# Designing a helical minibinder against LptA

How does a helix hold on to a surface made of strands and loops? Such a site mixes nonpolar side chains, charged groups and exposed backbone, while a helix spends most of its own backbone hydrogen bonds internally and must engage the target through its side chains. The target here is the bacterial lipopolysaccharide export system protein LptA, and the binder is a 77-residue minibinder. Nothing was measured in an assay; all structures and effects on binding are a model's predictions.

Target sequence: MLNQLTKPIKSLKILCGTLLVGFSTQAVALNSDVEKPVSIEANSVVFNKNAGTAVYSGRVEIVQGTLRIIADRIEINAPGNEIQTMKATGKPVQFKQTMDSGKQAVGQANLIQYYVTKKLLQLSGNASLKQDKDAFTSNHIEYSTASGELKAGSNKNQQAGKPPGRVKAIFYPTNKAQ

Starting binder: SNFEEAAKEAINYLLRALFIKALKFLKEKLENGDLTLEQARERARRSFEGHISMPGMIPEMKEILRQELEEFFKEID

Here is the predicted structure of the unmutated complex.
């Protein structure tokens, strides 16, 4: 969940001092995709009940509330009925979600991996994340769903002798602060 | 077709894990003060009703999810 304005307020020049309430803004819990059921469509699925692994292939689409993920292949590993990892591959994998603020978050990459226990999202291969007008592109993006920390750039899989990937970020100024 | 039957089996296997994740999310929101106890109960009940209304839901899984909901209520009281 979470959504609403968890990001820092960037503009403060228009304040008259009556906005003290906004400084400690908390997440609004009115709309959360996590609590909604998950619908998955694909051309085929291979399910190994003993391993707890489901592999969906062929124009895979996952929908959970406002979250929509499109990929060529998605593997979900949930041994003991506990989801541990999700791995999506495509050319590219695409996802979008409406944040509690009402703004769209849109991302893509050739490989997207989510590690539930670590609360870690990794995007690899022509990765980009866009929220409203702000955008980041890189060969590799890591995002902590626990802390909100985002790291972009090459990871330790960088081959020796090759230049590291470059990061591009586009920010749009916020007029008048929120 | 084979896809529809395999997809039904796969999603029913995963439904317990998906619902537990939803309940843990609500528990975290309750503990952070983002929800009152009554709000957490209501949203958990709505989540349960959504999950058991999924196409391909089977009665055994509905009962398993009901047990998970009851355990959640005991945990947050």
């Amino acid at each position: 969940m979470l959504n609403q304005l968890t990001k820092p307020i960037k503009s403060l020049k228009i304040l008259c001092g009556t906005l003290l309430v906004g400084f400690s803004t908390q997440a609004v819990a009115l709309n959360s995709d996590v609590e909604k059921p998950v619908s998955i469509e694909a051309n085929s699925v291979v399910f190994n009940k003993n391993a707890g692994t489901a592999v969906y292939s062929g124009r895979v689409e996952i929908v959970q509330g406002t979250l929509r993920i499109i990929a060529d292949r998605i593997e979900i590993n949930a041994p003991g009925n506990e989801i541990q990892t999700m791995k999506a591959t495509g050319k590219p994998v695409q996802f979008k979600q409406t944040m509690d603020s009402g703004k769209q978050a849109v991302g893509q990459a050739n490989l997207i991996q989510y590690y539930v226990t670590k609360k870690l999202l990794q995007l690899s291969g022509n990765a980009s994340l866009k929220q409203d007008k702000d955008a980041f592109t890189s060969n590799h993006i890591e995002y902590s769903t626990a802390s909100g920390e985002l790291k972009a750039g090459s990871n330790k899989n960088q081959q020796a002798g090759k230049p590291p990937g470059r990061v591009k970020a586009i920010f749009y100024p916020t007029n008048k602060a929120q | 077709s084979n896809f529809e039957e395999a997809a039904k089996e796969a999603i029913n296997y995963l439904l317990r894990a998906l619902f537990i994740k939803a309940l843990k999310f609500l528990k975290e929101k309750l503990e952070n003060g983002d929800l009152t106890l009554e709000q957490a109960r209501e949203r958990a009940r709505r989540s349960f009703e959504g999950h058991i209304s999924m196409p391909g839901m089977i009665p055994e899984m509905k009962e398993i999810l009901r047990q998970e909901l009851e355990e959640f209520f005991k945990e947050i009281d």

Each round makes one or two substitutions in the best design so far and is judged against it.

## Contacts along the two helices

Q: Round 1 changes binder alanine 10 to phenylalanine in helix 1 and serine 47 to glycine in helix 2. What happens?

A: The variant is predicted to bind worse and is dropped. Binder Ala10 originally rests against target Phe47, while binder Ser47 touches target Glu35 and hydrogen-bonds to its backbone. The variant cannot be placed reliably, so its contacts are unknown. The ring may crowd the interface, and glycine has no hydroxyl to offer, but the two effects cannot be separated.

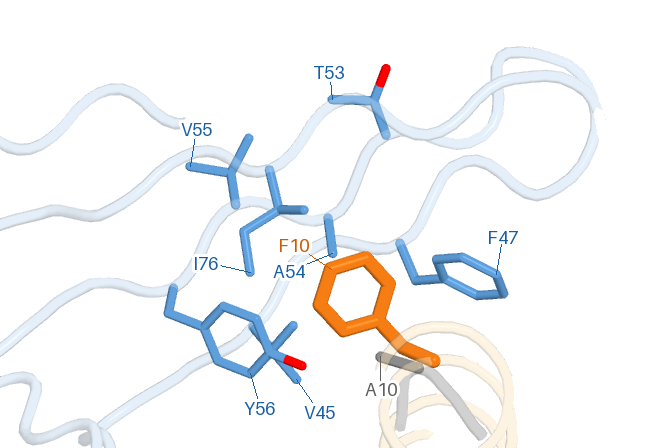
Alanine 10 to phenylalanine, overlaid on the earlier pose, with the old side chain gray, the new one orange and target residues including Phe47, Tyr56 and Ile76 blue. Each close-up shows one of several predicted models, with close polar atoms joined by dashes; only those that persist from model to model count as bonds in the text.

Q: Round 2 changes phenylalanine 25 to tyrosine, late in helix 1. What does the hydroxyl do?

A: It is predicted to be harmless but brings no clear gain, so the starting design stays. Binder Phe25 lies against target loop residues Ser32 and Val34. Tyr25 keeps both, adds a hydrogen bond to Ser32 and reaches target Glu35. The new bond may only repay the cost of taking those polar groups from water.

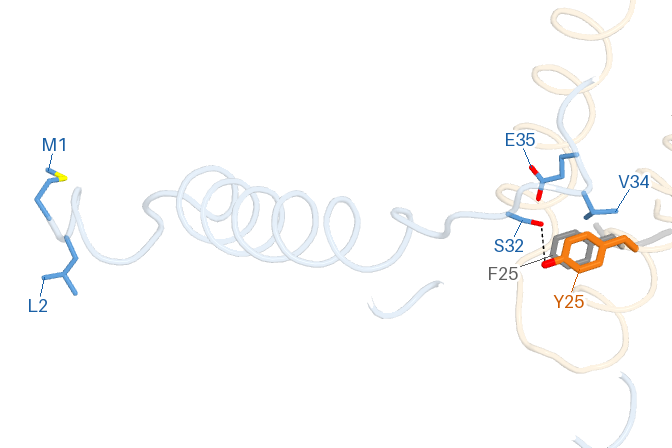
Phenylalanine 25 to tyrosine, with target Ser32, Val34 and Glu35.

## Helix 1 opposite target Phe47 and Val45

Q: In round 3, what follows from changing glutamate 9 to lysine?

A: The design comes out far behind in the prediction and is set aside. Binder Glu9 contacts target Phe47, whereas the lysine variant has no dependable pose. Target Lys49 is nearby, so reversing the charge plausibly turns attraction into repulsion.

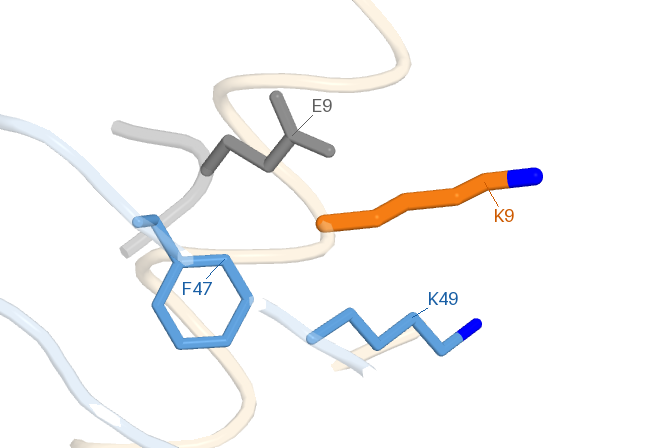
Glutamate 9 to lysine, with target Phe47 and Lys49.

Q: Round 4 changes the same glutamate 9 to glycine. How does that compare with the best design so far?

A: The predicted effect is negative, though milder than with lysine, and Glu9 stays. No trustworthy complex emerges. Glycine gives up the side chain that met target Phe47 and tends to destabilize helices, but it adds no positive charge, which may explain the smaller penalty.

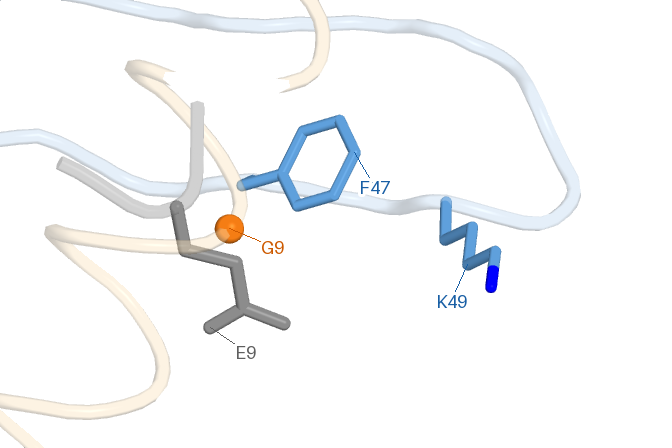
Glutamate 9 to glycine, with target Phe47 and Lys49.

Q: Round 5 pairs alanine 10 to leucine with tyrosine 13 to glutamine. What is the result?

A: This is expected to be a much weaker binder, and neither substitution is kept. Binder Tyr13 normally touches target Phe47, Gly52 and Asn81 and hydrogen-bonds to the backbone of Ala78, while its own backbone bonds to Asn81. The variant's placement is uncertain. Glutamine lacks the broad ring, and leucine may be too large for the place of Ala10 against target Phe47; either could be responsible.

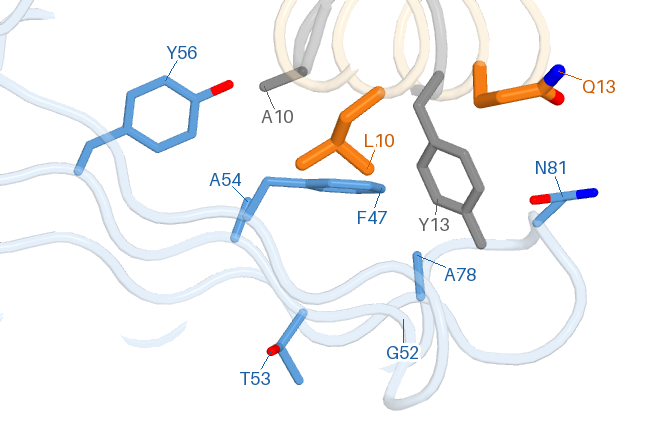
Tyrosine 13 to glutamine and alanine 10 to leucine, with target Phe47, Gly52, Ala78 and Asn81.

Q: How does alanine 7 to isoleucine fare in round 6?

A: It is predicted to be very harmful, so alanine remains. Binder Ala7 only grazes target Val45, and the variant yields no reliable arrangement. A light contact need not mean spare room: a branched side chain here may push the helix away from the strand.

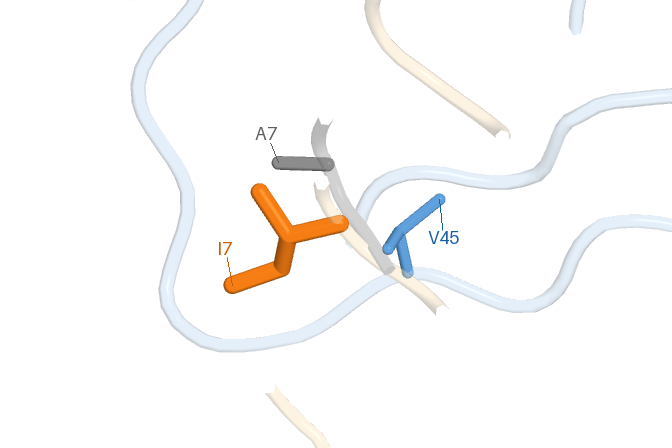
Alanine 7 to isoleucine, with target Val45.

Q: Round 7 changes glutamate 9 to isoleucine. What does a nonpolar side chain do here?

A: The variant is predicted to bind much worse and is discarded. Isoleucine might seem a natural partner for target Phe47, which Glu9 touches, yet no convincing pose results. Since lysine, glycine and isoleucine all fall behind, the position appears to benefit from glutamate's negative charge, its unbranched stem, or both.

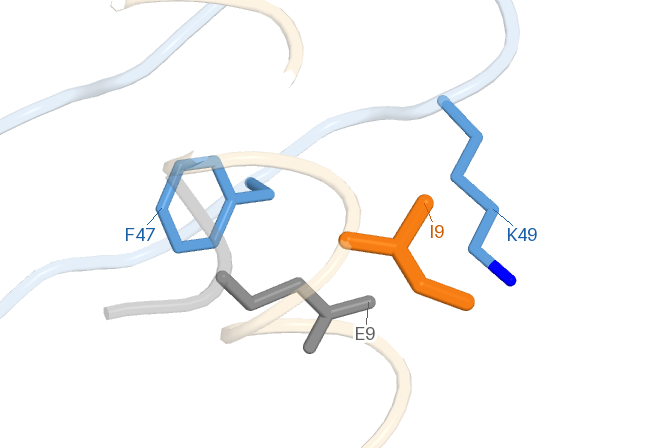
Glutamate 9 to isoleucine, with target Phe47 and Lys49.

## The target loops around Glu35 and Asn81

Q: Round 8 changes aspartate 34 to phenylalanine in a binder loop and serine 47 to leucine in helix 2. Where does that leave the design?

A: Far behind in the prediction, so both substitutions are dropped. Binder Asp34 has no lasting target contact, whereas Ser47 bonds to the backbone of target Glu35. The new contacts cannot be determined. Leucine's side chain cannot make that bond, and phenylalanine may disturb the binder's loop, but neither is tested alone.

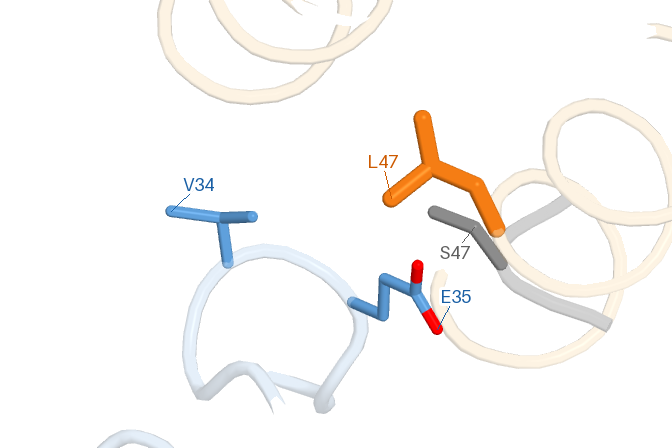
Serine 47 to leucine, with target Val34 and Glu35.

Q: Round 9 changes tyrosine 13 to serine in helix 1. What is the effect?

A: The predicted effect is strongly negative, and Tyr13 stays. Tyrosine spans from target Phe47 to the loop carrying Ala78 and Asn81, while the serine variant has no well-defined pose. Serine retains a hydroxyl, so this single substitution suggests that the ring's surface and reach matter, consistent with round 5.

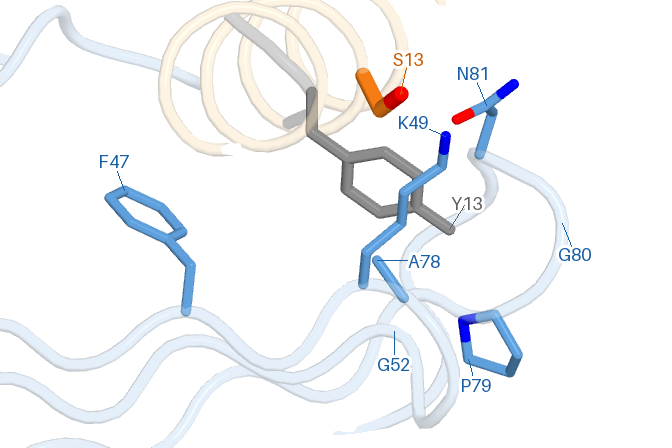
Tyrosine 13 to serine, with target Phe47, Gly52, Ala78 and Asn81.

Q: What comes of alanine 22 to tryptophan, in helix 1, in round 10?

A: A much weaker binder is expected, and the substitution is not kept. Binder Ala22 sits against target Glu35. The variant cannot be positioned with confidence, but a reasonable inference is that an indole does not fit where a methyl group meets this loop.

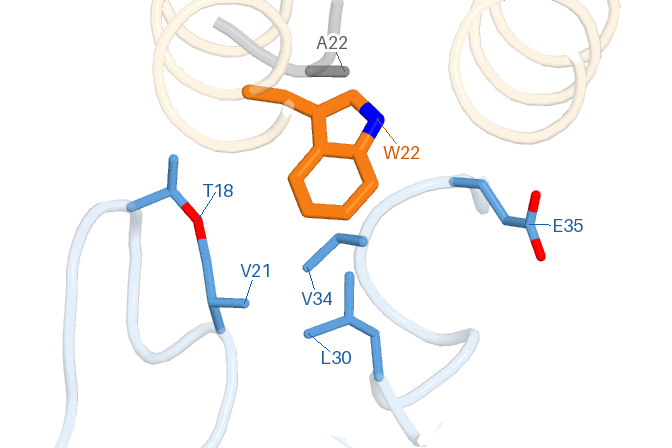
Alanine 22 to tryptophan, with target Leu30, Val34 and Glu35.

## From the Val45 strand to the Glu35 loop

Q: Round 11 changes phenylalanine 3 to glutamine at the start of helix 1. What happens?

A: The variant comes out far ahead in the prediction and becomes the best design so far. Binder Phe3 lay across target Asn43, Ser44 and Val45. Gln3 still touches Ser44 and now hydrogen-bonds to the backbone of Val45, while binder Ala22 loses its contact with target Glu35. An amide probably suits this partly polar stretch of strand because it can satisfy a backbone group that a phenyl ring only covers.

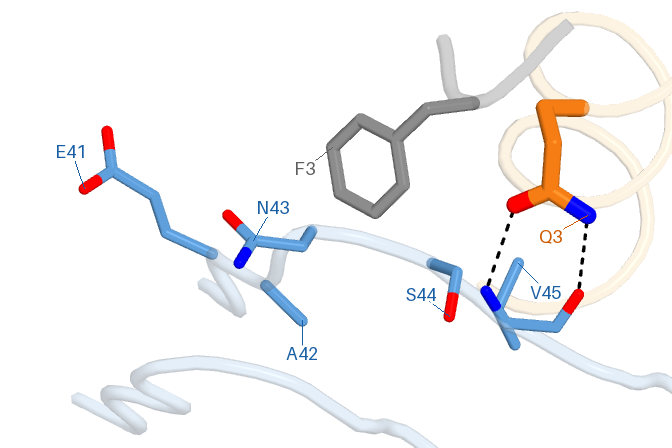
Phenylalanine 3 to glutamine, with target Asn43, Ser44 and Val45.

Q: With Gln3 in place, round 12 changes glutamate 9 to isoleucine and serine 47 to aspartate. How does the pair do?

A: It is predicted to be very harmful and is not carried forward. The original residues meet target Phe47 and Glu35, respectively; where their replacements sit is unresolved. Ile9 was already costly in round 7 and could account for the loss. Aspartate may also repel Glu35, but its share is unknown.

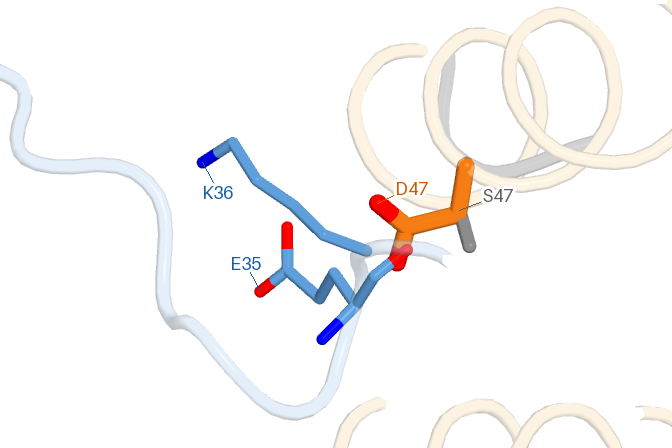
Serine 47 to aspartate, overlaid on the earlier pose, with target Glu35 and Lys36.

Q: Round 13 combines phenylalanine 25 to tyrosine with arginine 41 to lysine in helix 2. What is the outcome?

A: The design is predicted to bind better, and both substitutions are kept. Binder Tyr25 contacts target Val34 and Glu35, where phenylalanine contacted Ser32 and Val34. Neither arginine nor lysine at binder position 41 engages the target consistently. These contacts do not explain the gain. Tyr25 alone was neutral in round 2, but that design lacked Gln3, so credit stays with the pair.

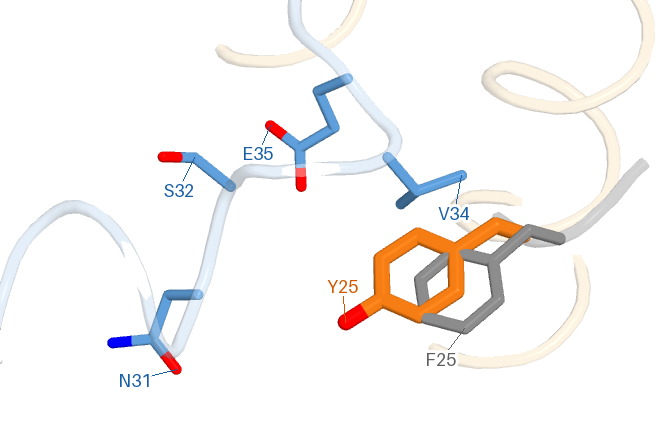
Phenylalanine 25 to tyrosine, with target Asn31, Ser32, Val34 and Glu35.

## The middle of helix 1

Q: Round 14 changes leucine 15 to asparagine. What does a polar side chain do here?

A: The predicted effect is strongly positive, making this the best design so far. Binder Leu15 had no stable target contact, but Asn15 rests against target Pro37 and hydrogen-bonds to the backbone of Val38. Binder Ile11 also gains contact with Val38, while binder Leu18 and Arg43 lose packing against target Ile83 and Glu35, respectively. As with Gln3, pairing an amide with available backbone is the likely benefit.

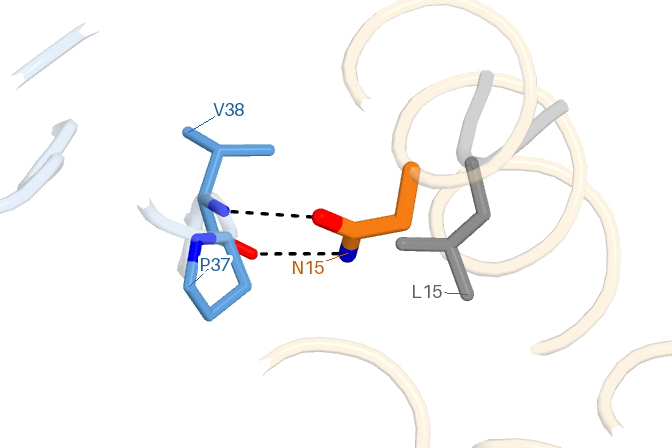
Leucine 15 to asparagine, with target Pro37 and Val38.

Q: Round 15 changes alanine 10 to phenylalanine, this time alone. How does it fare?

A: It is predicted to bind far worse, so Ala10 stays. Alanine touches target Phe47, and the ring additionally reaches target Ala54, Tyr56 and Ile76. Its neighbours rearrange: binder Leu14 trades target Tyr56 for Val38 and Ile83, binder Ile11 loses Val38, and binder Glu9 gains a salt bridge with target Lys49. The ring seems to displace packing that already fitted, so added contacts need not mean a better interface.

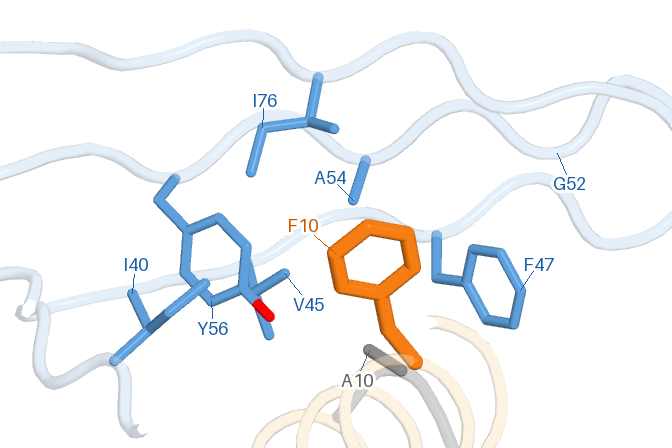
Alanine 10 to phenylalanine, with target Phe47, Ala54, Tyr56 and Ile76.

Q: What does isoleucine 11 to serine do in round 16?

A: It comes out about level in the prediction, and Ile11 is retained. Isoleucine touches target Val38 and Ile40, whereas serine makes no persistent contact. Binder Asn15 also loses its packing against target Pro37, and binder Arg43 regains packing against target Glu35. Either these shifts offset one another or the Ile11 contacts contribute little.

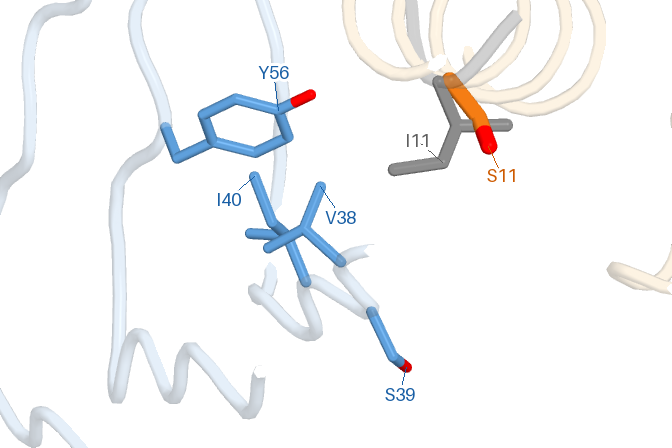
Isoleucine 11 to serine, with target Val38, Ser39, Ile40 and Tyr56.

## The whole interface

The best design overall comes from round 14. It carries Gln3, Asn15, Tyr25 and Lys41, has a confidently modelled interface and is expected to be a much stronger binder than the start.

Final binder: SNQEEAAKEAINYLNRALFIKALKYLKEKLENGDLTLEQAKERARRSFEGHISMPGMIPEMKEILRQELEEFFKEID

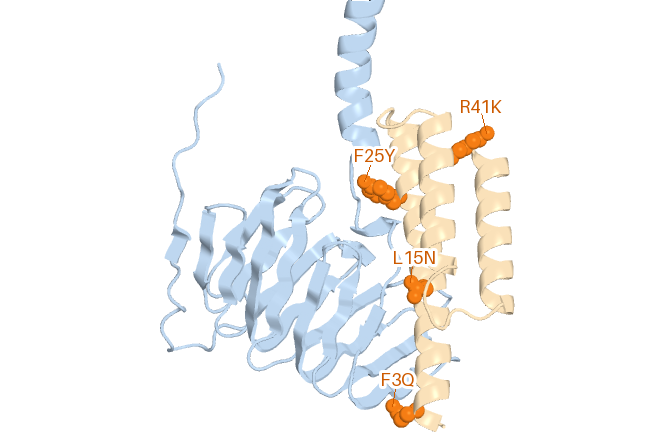
The final complex, with the target pale blue, the binder pale orange and side chains that differ from the start as orange spheres.

The predictions favor a binder that combines closely fitted nonpolar packing with hydrogen bonds to LptA's backbone. Amides at binder positions 3 and 15 reach the backbone of target Val45 and Val38 and bring the largest predicted gains. Tyrosine at position 13 links target Phe47 to the Ala78 loop, with glutamate preferred at position 9. Binder Ser47 bonds to the backbone of target Glu35, though it is never changed alone. Binder Leu14, Ala17 and Leu18 supply nonpolar packing in the model but are untested. Position 25 accepts either phenylalanine or tyrosine, and position 11 tolerates serine.

The predictions argue against bulky replacements for the alanines at binder positions 7, 10 and 22, against lysine, glycine or isoleucine at position 9, and against removing the ring at position 13.